**Computed rounds of mutation on a two-helix binder for a deaminase-reductase domain**

The target is the bacterial bifunctional deaminase-reductase C-terminal domain-containing protein from Eubacteriales.

Target sequence: MCKVILYIAMSLDGYIADRDGGVAWLDGDGSDCGHPGSYPDFIQTVDTVVLGYRTYHQIISELSPENWVYRGLKSYVFTHRKLLSTEEILFTDRSPADLVAELKNSSSGIWVCGGSDIANQLLEAGLIDELFISVIPTILGGGIRLFTAERSMGLMLLSVLHYNGIVEMRYRLKETPDTV

Starting binder: ELSEEEKEELEEELKKYKKKMELLKKSFRKIFEKKKEEEGLGDSDYEKFMQQLDPFLLMEKMKFMAKFKKKR

Structure prediction before any mutation:
């Protein structure tokens, strides 16, 4: 079945971007620089990535559009801007919940890679199946928080991996009680 | 345009980046060899495996470039 996976990094104090929106802090402590974490296994489970415009713009501001970082995946960028879609990158003003619910019918796996707004909309809609959270060994003290959901949600821990000062935590969301 | 101090910092960061990329590629090869055994992959699958990992390597480049821009 198609899983919708929030695969993202945050600071120890829960931010996905510093006050300037930068990502230079997304680095381990240097103790094991050659470890790729769970990415090689994870990337084989998805064919689609969804992201907000802020995340998209941050990516392209460092590289030209022809160097799309998620080439090989079907990318959906949520925006109200009038941008020309390509075969690989589709810009849409649809709600994240409506689009992702539709994509589950045709995708083998959906990567929610950011930002906070998209992630929280999908989380609130009950459309996130698993959380793969990498905790970066940094306290940012401010910026954009990952989780802003207004309701409590229980989690089941699936695994923990640590490398290079980073702690990867994999959770699934608890389903409704299956016993009366 | 860059001071001598800034040139030294850039060279140090580039050395760290190149070392990290070398180590990552070695790790990817080890992971492929393990999957080759466990999943019945052939040697011809290596290029497809590495293509799936290109986004990770490009993200590492992006993070390196971001550090360089902040130092300007």
């Amino acid at each position: 079945m198609c899983k919708v996976i929030l695969y993202i990094a945050m600071s120890l104090d829960g931010y996905i971007a510093d006050r300037d929106g930068g990502v230079a802090w997304l680095d381990g402590d240097g103790s094991d620089c050659g470890h790729p974490g769970s990415y090689p296994d994870f990337i084989q489970t998805v064919d689609t990535v969804v992201l907000g415009y802020r995340t998209y713009h941050q990516i392209i501001s460092e590289l030209s559009p022809e160097n799309w970082v998620y080439r090989g995946l079907k990318s959906y960028v949520f925006t109200h801007r009038k941008l020309l879609s390509t075969e690989e990158i589709l810009f849409t003003d649809r709600s994240p919940a409506d689009l992702v619910a539709e994509l589950k019918n045709s995708s083998s796996g959906i990567w929610v890679c950011g930002g906070s707004d998209i992630a929280n909309q999908l989380l609130e809609a009950g459309l996130i199946d698993e959380l793969f959270i990498s905790v970066i060994p940094t306290i940012l003290g401010g910026g954009i928080r990952l989780f802003t959901a207004e309701r409590s949600m229980g989690l089941m821990l699936l695994s923990v991996l640590h490398y290079n000062g980073i702690v990867e935590m994999r959770y699934r969301l608890k389903e409704t009680p299956d016993t009366v | 345009e860059l001071s001598e101090e800034e040139k030294e910092e850039l060279e140090e960061e580039l050395k760290k980046y190149k070392k990290k990329m070398e180590l990552l590629k070695k790790s990817f090869r080890k992971i492929f060899e393990k999957k080759k055994e466990e999943e019945g992959l052939g040697d011809s699958d290596y290029e497809k495996f590495m293509q799936q990992l290109d986004p990770f390597l490009l993200m590492e480049k992006m993070k390196f470039m971001a550090k360089f821009k902040k130092k300007r």

Everything below, structures and outcomes alike, was computed by a model that scores interfaces; nothing was measured, so whether any of these designs binds is unknown.

Round 1. As a result of methionine in place of Leu24, leucine in place of Gln52, glutamate in place of Asp54 and tyrosine in place of Leu58, affinity was predicted to decrease relative to the starting design, the first incumbent. Leu24, on the binder's first helix, had packed against the target's Gly34 and Pro36; Met24 kept only Gly34. The other three sit on the second helix. Leu52 packed on the target's Ile43, Glu54 preserved the salt bridge to Arg71, and Tyr58 added Leu63 to the existing contact with Val69. Binder Met62 lost Ile59. The lost nonpolar contacts may have outweighed the new ones, but the four mutations cannot be separated. The incumbent stayed.

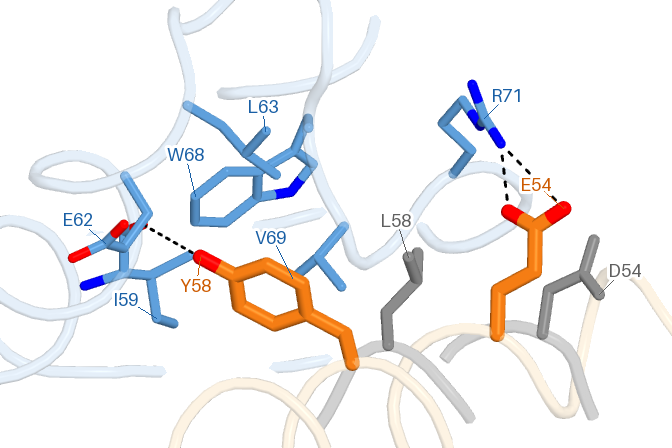
Close-up of tyrosine in place of Leu58 and glutamate in place of Asp54, old side chains gray, new ones orange, and target residues Ile59, Glu62, Leu63, Trp68, Val69 and Arg71 blue. Each close-up shows one of several predicted models, with close polar atoms joined by dashes; the text goes by what most predictions agree on, which may be fewer bonds.

Round 2. What the variant with valine in place of Leu23, valine in place of Phe28, serine in place of Met59 and leucine in place of Met62 did to predicted binding, relative to the incumbent, was reduce it by a large margin. In the incumbent, Leu23 and Phe28 on helix 1 covered the target's Gly34, Pro36 and Pro40, while Met59 and Met62 on helix 2 reached Val69, Ile59 and Glu62. The model could not place the variant reliably, so its contacts explain nothing. Three of the new side chains are smaller, and lost nonpolar surface is a reasonable suspicion. The incumbent was kept.

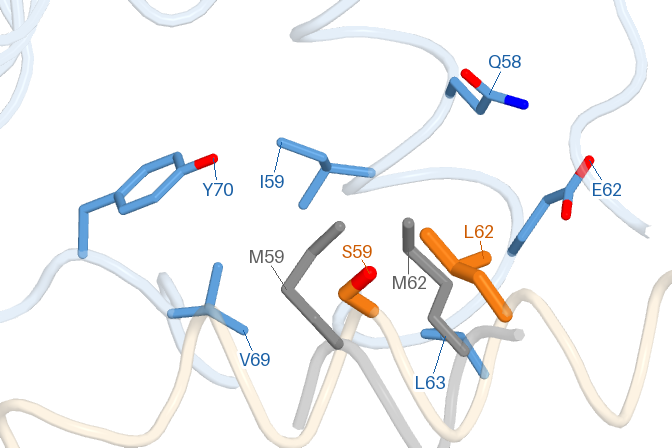
Close-up of leucine in place of Met62 and serine in place of Met59, with target residues Gln58, Ile59, Glu62, Leu63, Val69 and Tyr70.

Round 3. According to the prediction, methionine in place of Phe28, alanine in place of Glu39, tryptophan in place of Phe56 and phenylalanine in place of Met59 made the binder much worse at holding the target. Met28 still covered the target's Pro36 and Pro40, and position 39, at the end of helix 1, had no steady target contact before or after. On helix 2, Trp56 exchanged Tyr39 for His35 while keeping Pro36, and Phe59 left Val69 for Val23 and Leu26. Nearby, Leu53 lost both its target contacts, Tyr39 and Pro40. The larger aromatic groups may have fitted poorly here. This variant was dropped.

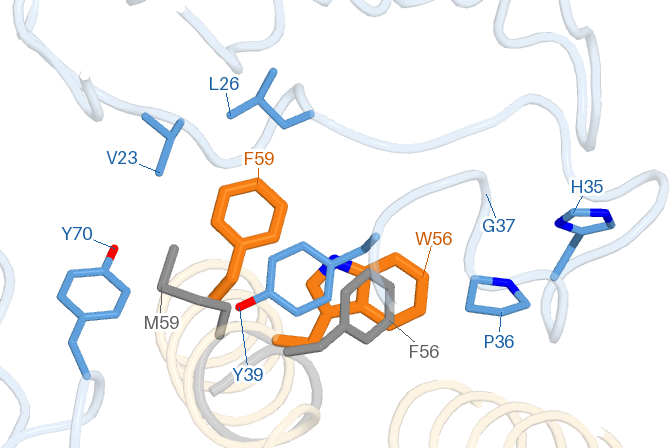
Close-up of tryptophan in place of Phe56 and phenylalanine in place of Met59, with target residues Val23, Leu26, His35, Pro36, Gly37, Tyr39 and Tyr70.

Round 4. As a result of tryptophan in place of Lys35 and arginine in place of Lys69, affinity was predicted to fall below the incumbent's. Lys35, on helix 1, had formed a salt bridge with the target's Asp41 and packed on Gln44. Trp35 packed on Pro40, Asp41 and Gln44, but an uncharged ring cannot replace the salt bridge, which may be the cost. On helix 2, Arg69 kept the ionic pairing with the target's Glu62. Gln52 gained contacts with Ile43 and Gln44, which evidently did not compensate. The incumbent was unchanged.

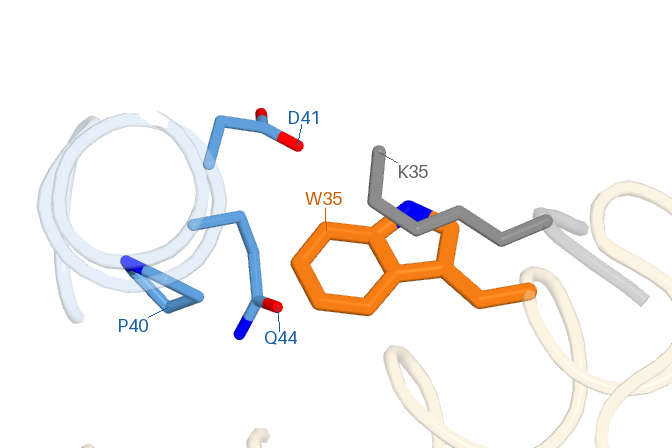
Close-up of tryptophan in place of Lys35, with target residues Pro40, Asp41 and Gln44.

Round 5. What the variant with tryptophan in place of Lys35 and serine in place of Ala66 did to predicted binding, relative to the incumbent, was reduce it. This time Trp35 packed only on the target's Gln44, and the salt bridge to Asp41 was again gone. On helix 2, Ala66 had sat against the target's Ala24; Ser66 made only marginal contact with Val23 and Ala24. Binder Lys67 also lost its salt bridge to Asp27. Two missing charge pairs offer a plausible reason, though the pair of mutations was not split. The incumbent carried on.

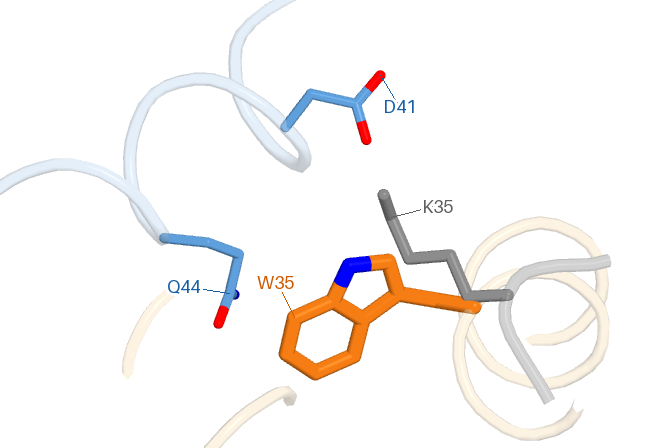
Close-up of tryptophan in place of Lys35, with target residues Asp41 and Gln44.

Round 6. According to the prediction, isoleucine in place of Lys35, lysine in place of Leu53, lysine in place of Met62 and valine in place of Lys67 made the binder much worse at holding the target. The incumbent used Lys35 and Lys67 to pair with the target's Asp41 and Asp27, and Leu53 and Met62 to cover Tyr39, Pro40, Ile59 and Glu62. No trustworthy arrangement emerged for the variant, so the new contacts are unknown. Removing two basic partners from acidic residues may have contributed. The incumbent remained.

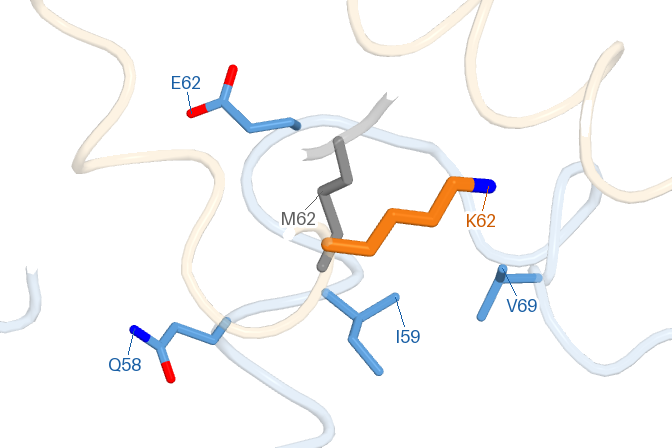
Close-up of lysine in place of Met62, with target residues Gln58, Ile59, Glu62 and Val69.

Round 7. As a result of glutamate in place of Met59 and lysine in place of Ala66, both on helix 2, affinity was predicted to decrease. Met59 had packed on the target's Val69, whereas Glu59 only grazed Leu26. Lys66 still packed on Ala24, as alanine had. Elsewhere, Lys69 lost its salt bridge to the target's Glu62, while Gln52 gained Ile43. A charged group is a poor substitute for methionine against a nonpolar valine, which may account for part of the loss. The incumbent held its place.

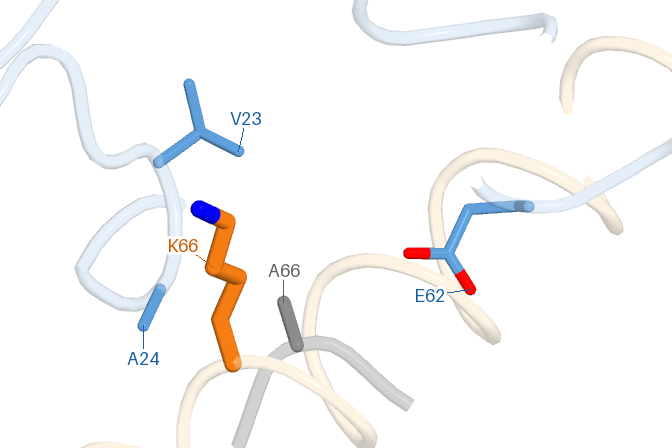
Close-up of lysine in place of Ala66, with target residues Val23, Ala24 and Glu62.

Round 8. What the variant with valine in place of Leu23 and leucine in place of Phe56 did to predicted binding, relative to the incumbent, was reduce it. Val23 on helix 1 still packed on the target's Gly34. On helix 2, Leu56 kept Tyr39 but lost Pro36, perhaps because it is smaller than phenylalanine and lacks the ring. Ser27 lost its hydrogen bond to the backbone of Gly34, Phe28 its contact with Pro36, and Lys35 its salt bridge to Asp41. New contacts from Gln51 and Gln52 did not offset this. The incumbent stood.

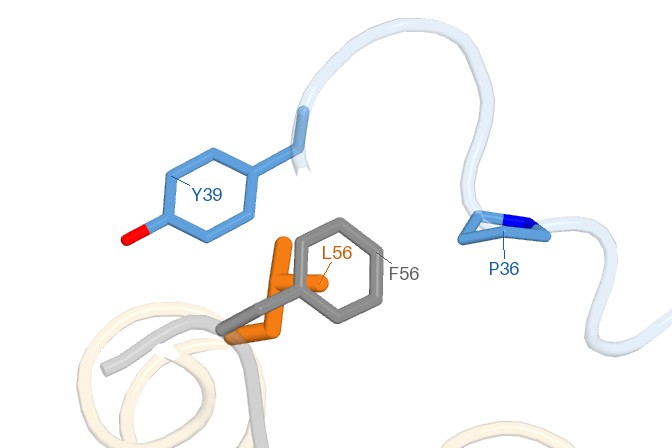
Close-up of leucine in place of Phe56, with target residues Pro36 and Tyr39.

Round 9. According to the prediction, tryptophan in place of Lys63 and arginine in place of Lys69 made the binder much worse at holding the target. Lys63, on helix 2, had packed on the target's Leu26 and hydrogen-bonded to its backbone; Lys69 had paired with Glu62. The variant's placement was too uncertain to read contacts from. Arginine retains the charge at 69, so the bulky, uncharged tryptophan is the likelier problem, though this was not isolated. The incumbent was retained.

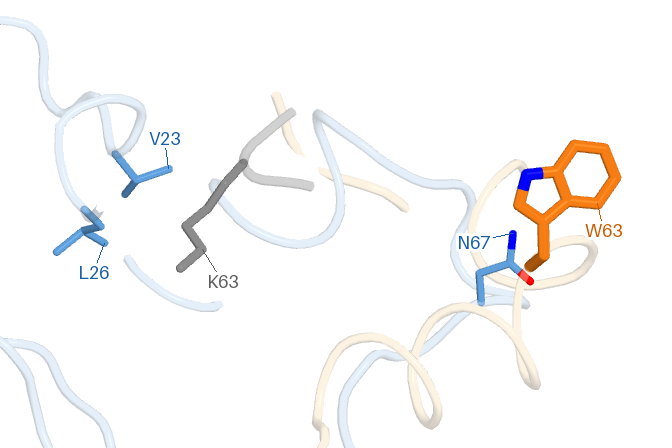
Close-up of tryptophan in place of Lys63, the variant laid onto the earlier design's pose, with target residues Val23, Leu26 and Asn67.

Round 10. As a result of isoleucine in place of Lys20, arginine in place of Leu24, phenylalanine in place of Leu58 and methionine in place of Lys63, affinity was predicted to drop sharply. On helix 1, Lys20 had formed a salt bridge with the target's Asp27 and Leu24 had packed on Gly34 and Pro36. On helix 2, Leu58 had covered Val69 and Lys63 had engaged Leu26. Again the model gave no dependable placement. Ile20 cannot pair with Asp27, one possible contributor among four. The incumbent did not change.

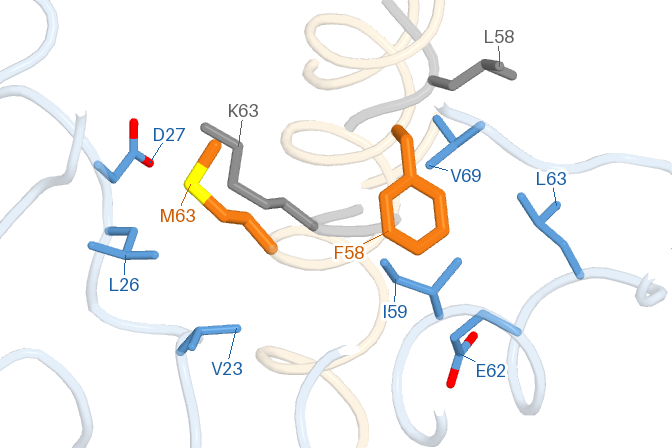
Close-up of phenylalanine in place of Leu58 and methionine in place of Lys63, with target residues Val23, Leu26, Asp27, Ile59, Glu62, Leu63 and Val69.

Round 11. What the variant with glutamine in place of Leu53 and glutamate in place of Asp54 did to predicted binding, relative to the incumbent, was improve it. Both positions are on helix 2. Gln53 kept the target's Pro40 but gave up Tyr39, and Glu54 maintained the salt bridge to Arg71. Lys35 added a hydrogen bond to Gln44, and the backbone of Gln52 formed one to Tyr39, while Ser27 lost its packing on Pro36. The added polar contacts may explain the gain, but neither mutation can claim it alone. This variant became the new incumbent.

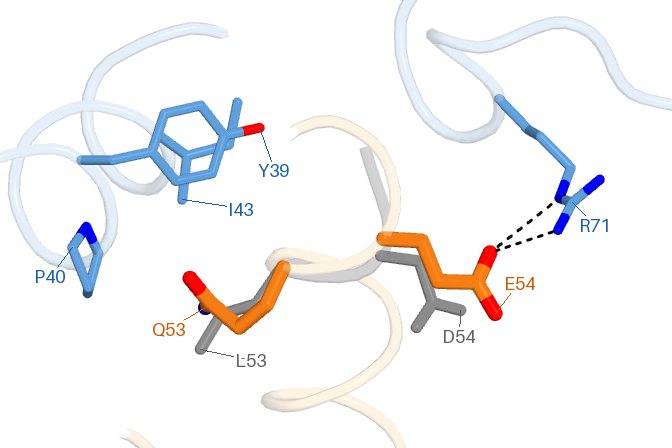
Close-up of glutamine in place of Leu53 and glutamate in place of Asp54, with target residues Tyr39, Pro40, Ile43 and Arg71.

Round 12. According to the prediction, tyrosine in place of Gln53 and methionine in place of Pro55 made the binder much worse at holding the target than the new incumbent. Tyr53 packed on the target's Tyr39, Pro40 and Ile43, more than glutamine had reached. Met55 kept Val69 and Tyr70 and added Tyr39 and Trp111. The visible loss was Lys35's salt bridge to Asp41, which seems too little to explain so large a drop. The round 11 design remained the incumbent.

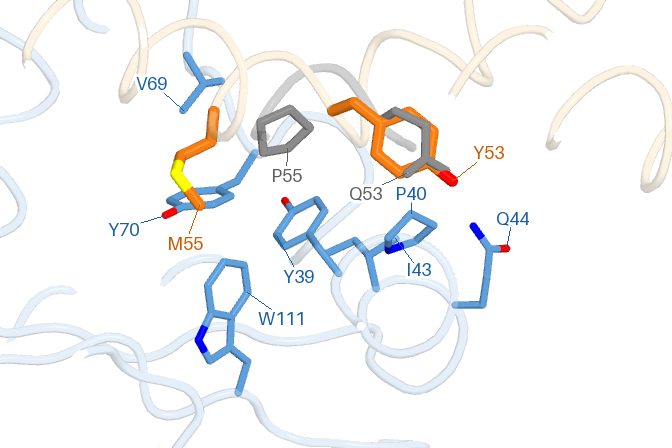
Close-up of methionine in place of Pro55 and tyrosine in place of Gln53, with target residues Tyr39, Pro40, Ile43, Gln44, Val69, Tyr70 and Trp111.

Round 13. As a result of isoleucine in place of Gln52, glutamate in place of Pro55, methionine in place of Phe56 and valine in place of Lys70, affinity was predicted to decrease. All four lie on helix 2. Ile52 packed on the target's Tyr39, Pro40, Ile43 and Gln44, but the backbone hydrogen bond to Tyr39 disappeared. Glu55 hydrogen-bonded to Tyr39 and lost Tyr70; Met56 kept Pro36 and Tyr39 and added Pro40. Val70 lost even the slight touch Lys70 had made on Asp18. On helix 1, Leu24, Ile31 and Lys35 each lost a contact, which may have cancelled the gains. The incumbent persisted.

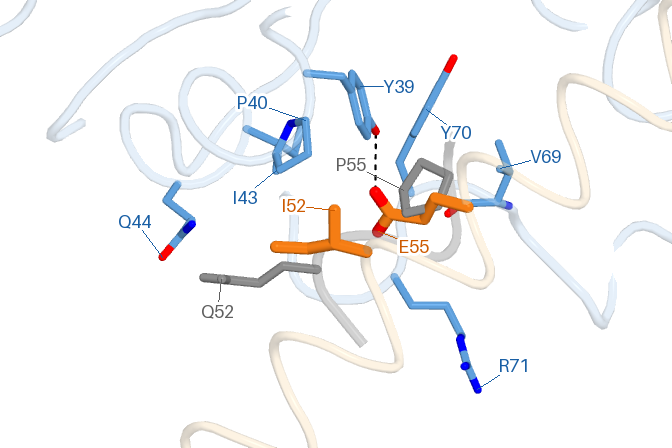
Close-up of isoleucine in place of Gln52 and glutamate in place of Pro55, with target residues Tyr39, Pro40, Ile43, Gln44, Val69, Tyr70 and Arg71.

Round 14. What the variant with alanine in place of Leu23, threonine in place of Ser27, leucine in place of Pro55 and tryptophan in place of Met59 did to predicted binding, relative to the incumbent, was reduce it. On helix 1, Ala23 made only faint contact with the target's Cys33 and Gly34, while Thr27 kept the hydrogen bond to Gly34's backbone and added Pro36. On helix 2, Leu55 kept Val69 and Tyr70 and gained Trp111, and Trp59 merely skimmed its neighbors. Alanine's small size may have cost nonpolar contact at 23; otherwise the contacts leave the result unexplained. The incumbent survived.

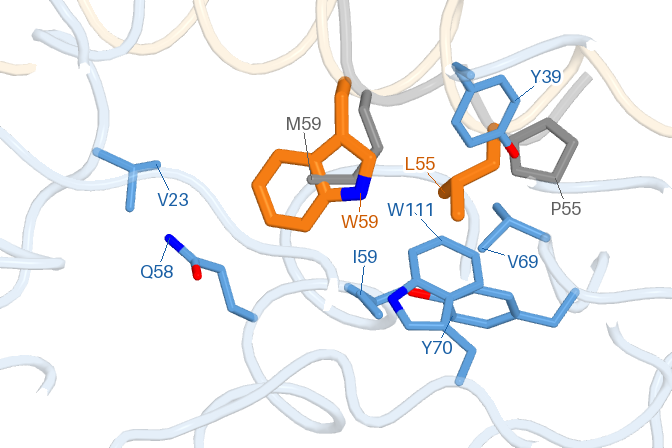
Close-up of leucine in place of Pro55 and tryptophan in place of Met59, with target residues Val23, Tyr39, Gln58, Ile59, Val69, Tyr70 and Trp111.

Round 15. According to the prediction, tryptophan in place of Lys35, arginine in place of Glu39, isoleucine in place of Lys63 and arginine in place of Lys69 made the binder better at holding the target. Trp35 packed on the target's Pro40, Asp41 and Gln44. Its lost salt bridge to Asp41 was replaced by one from Arg39, where Glu39 had made no steady contact. On helix 2, Ile63 packed on Leu26 without lysine's hydrogen bond, and Arg69 still paired with Glu62. Gln52, Ala66 and Lys67 gained contacts with Gln44, Val23 and Ala24. Keeping a positive charge near Asp41 may be what let tryptophan pay off here, though four mutations changed together. This variant became the incumbent.

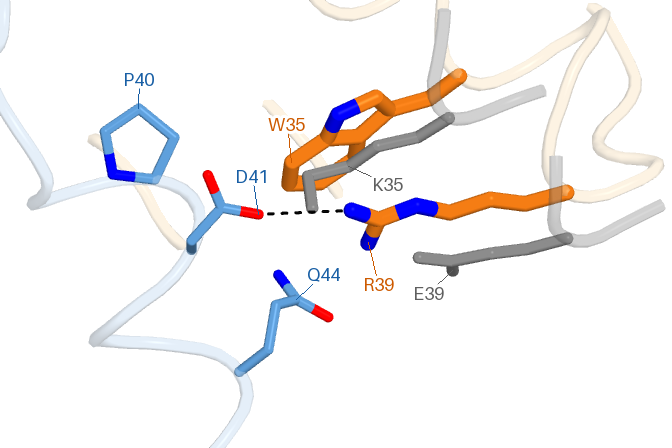
Close-up of tryptophan in place of Lys35 and arginine in place of Glu39, with target residues Pro40, Asp41 and Gln44.

The round 15 design finished as the best of the run, with a large predicted gain over the start.

Final binder: ELSEEEKEELEEELKKYKKKMELLKKSFRKIFEKWKEERGLGDSDYEKFMQQQEPFLLMEKMIFMAKFRKKR

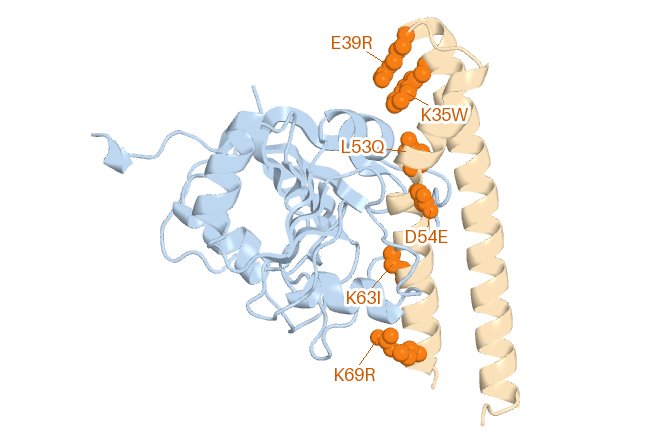
The whole final complex, target pale blue and binder pale orange, with the side chains that differ from the start as orange spheres.

What the predictions favor is a nonpolar center framed by matched charges. Binder Leu24, Phe28, Ile31 and Phe56 cover the target's Gly34, Pro36, Tyr39 and Pro40, while Pro55 and Leu58 cover Val69 and its surroundings. Every substitution tried at 24, 28, 55, 56 and 58 came in a losing combination, so these residues are best left alone, although no single one was tested by itself. Around them, basic side chains suit the acidic target residues: Lys20 and Lys67 for Asp27, Arg39 for Asp41, and Arg69 for Glu62. Acidic Glu54 suits Arg71.

Two positions depend on context. Tryptophan at 35 lost twice without Arg39 and won once with it, but other changes were present too. At 63, isoleucine appeared in a winning set, tryptophan and methionine in losing ones. At 53, glutamine was favored over leucine in company with Glu54, while lysine and tyrosine fell in losing sets. The things to avoid are stripping charge partners from the target's acidic residues, trimming the nonpolar center, and assuming that more contacts mean tighter predicted binding; round 12 argues against that. One blemish remains untested: binder Glu60 sits close to the target's Asp27, which has the same charge.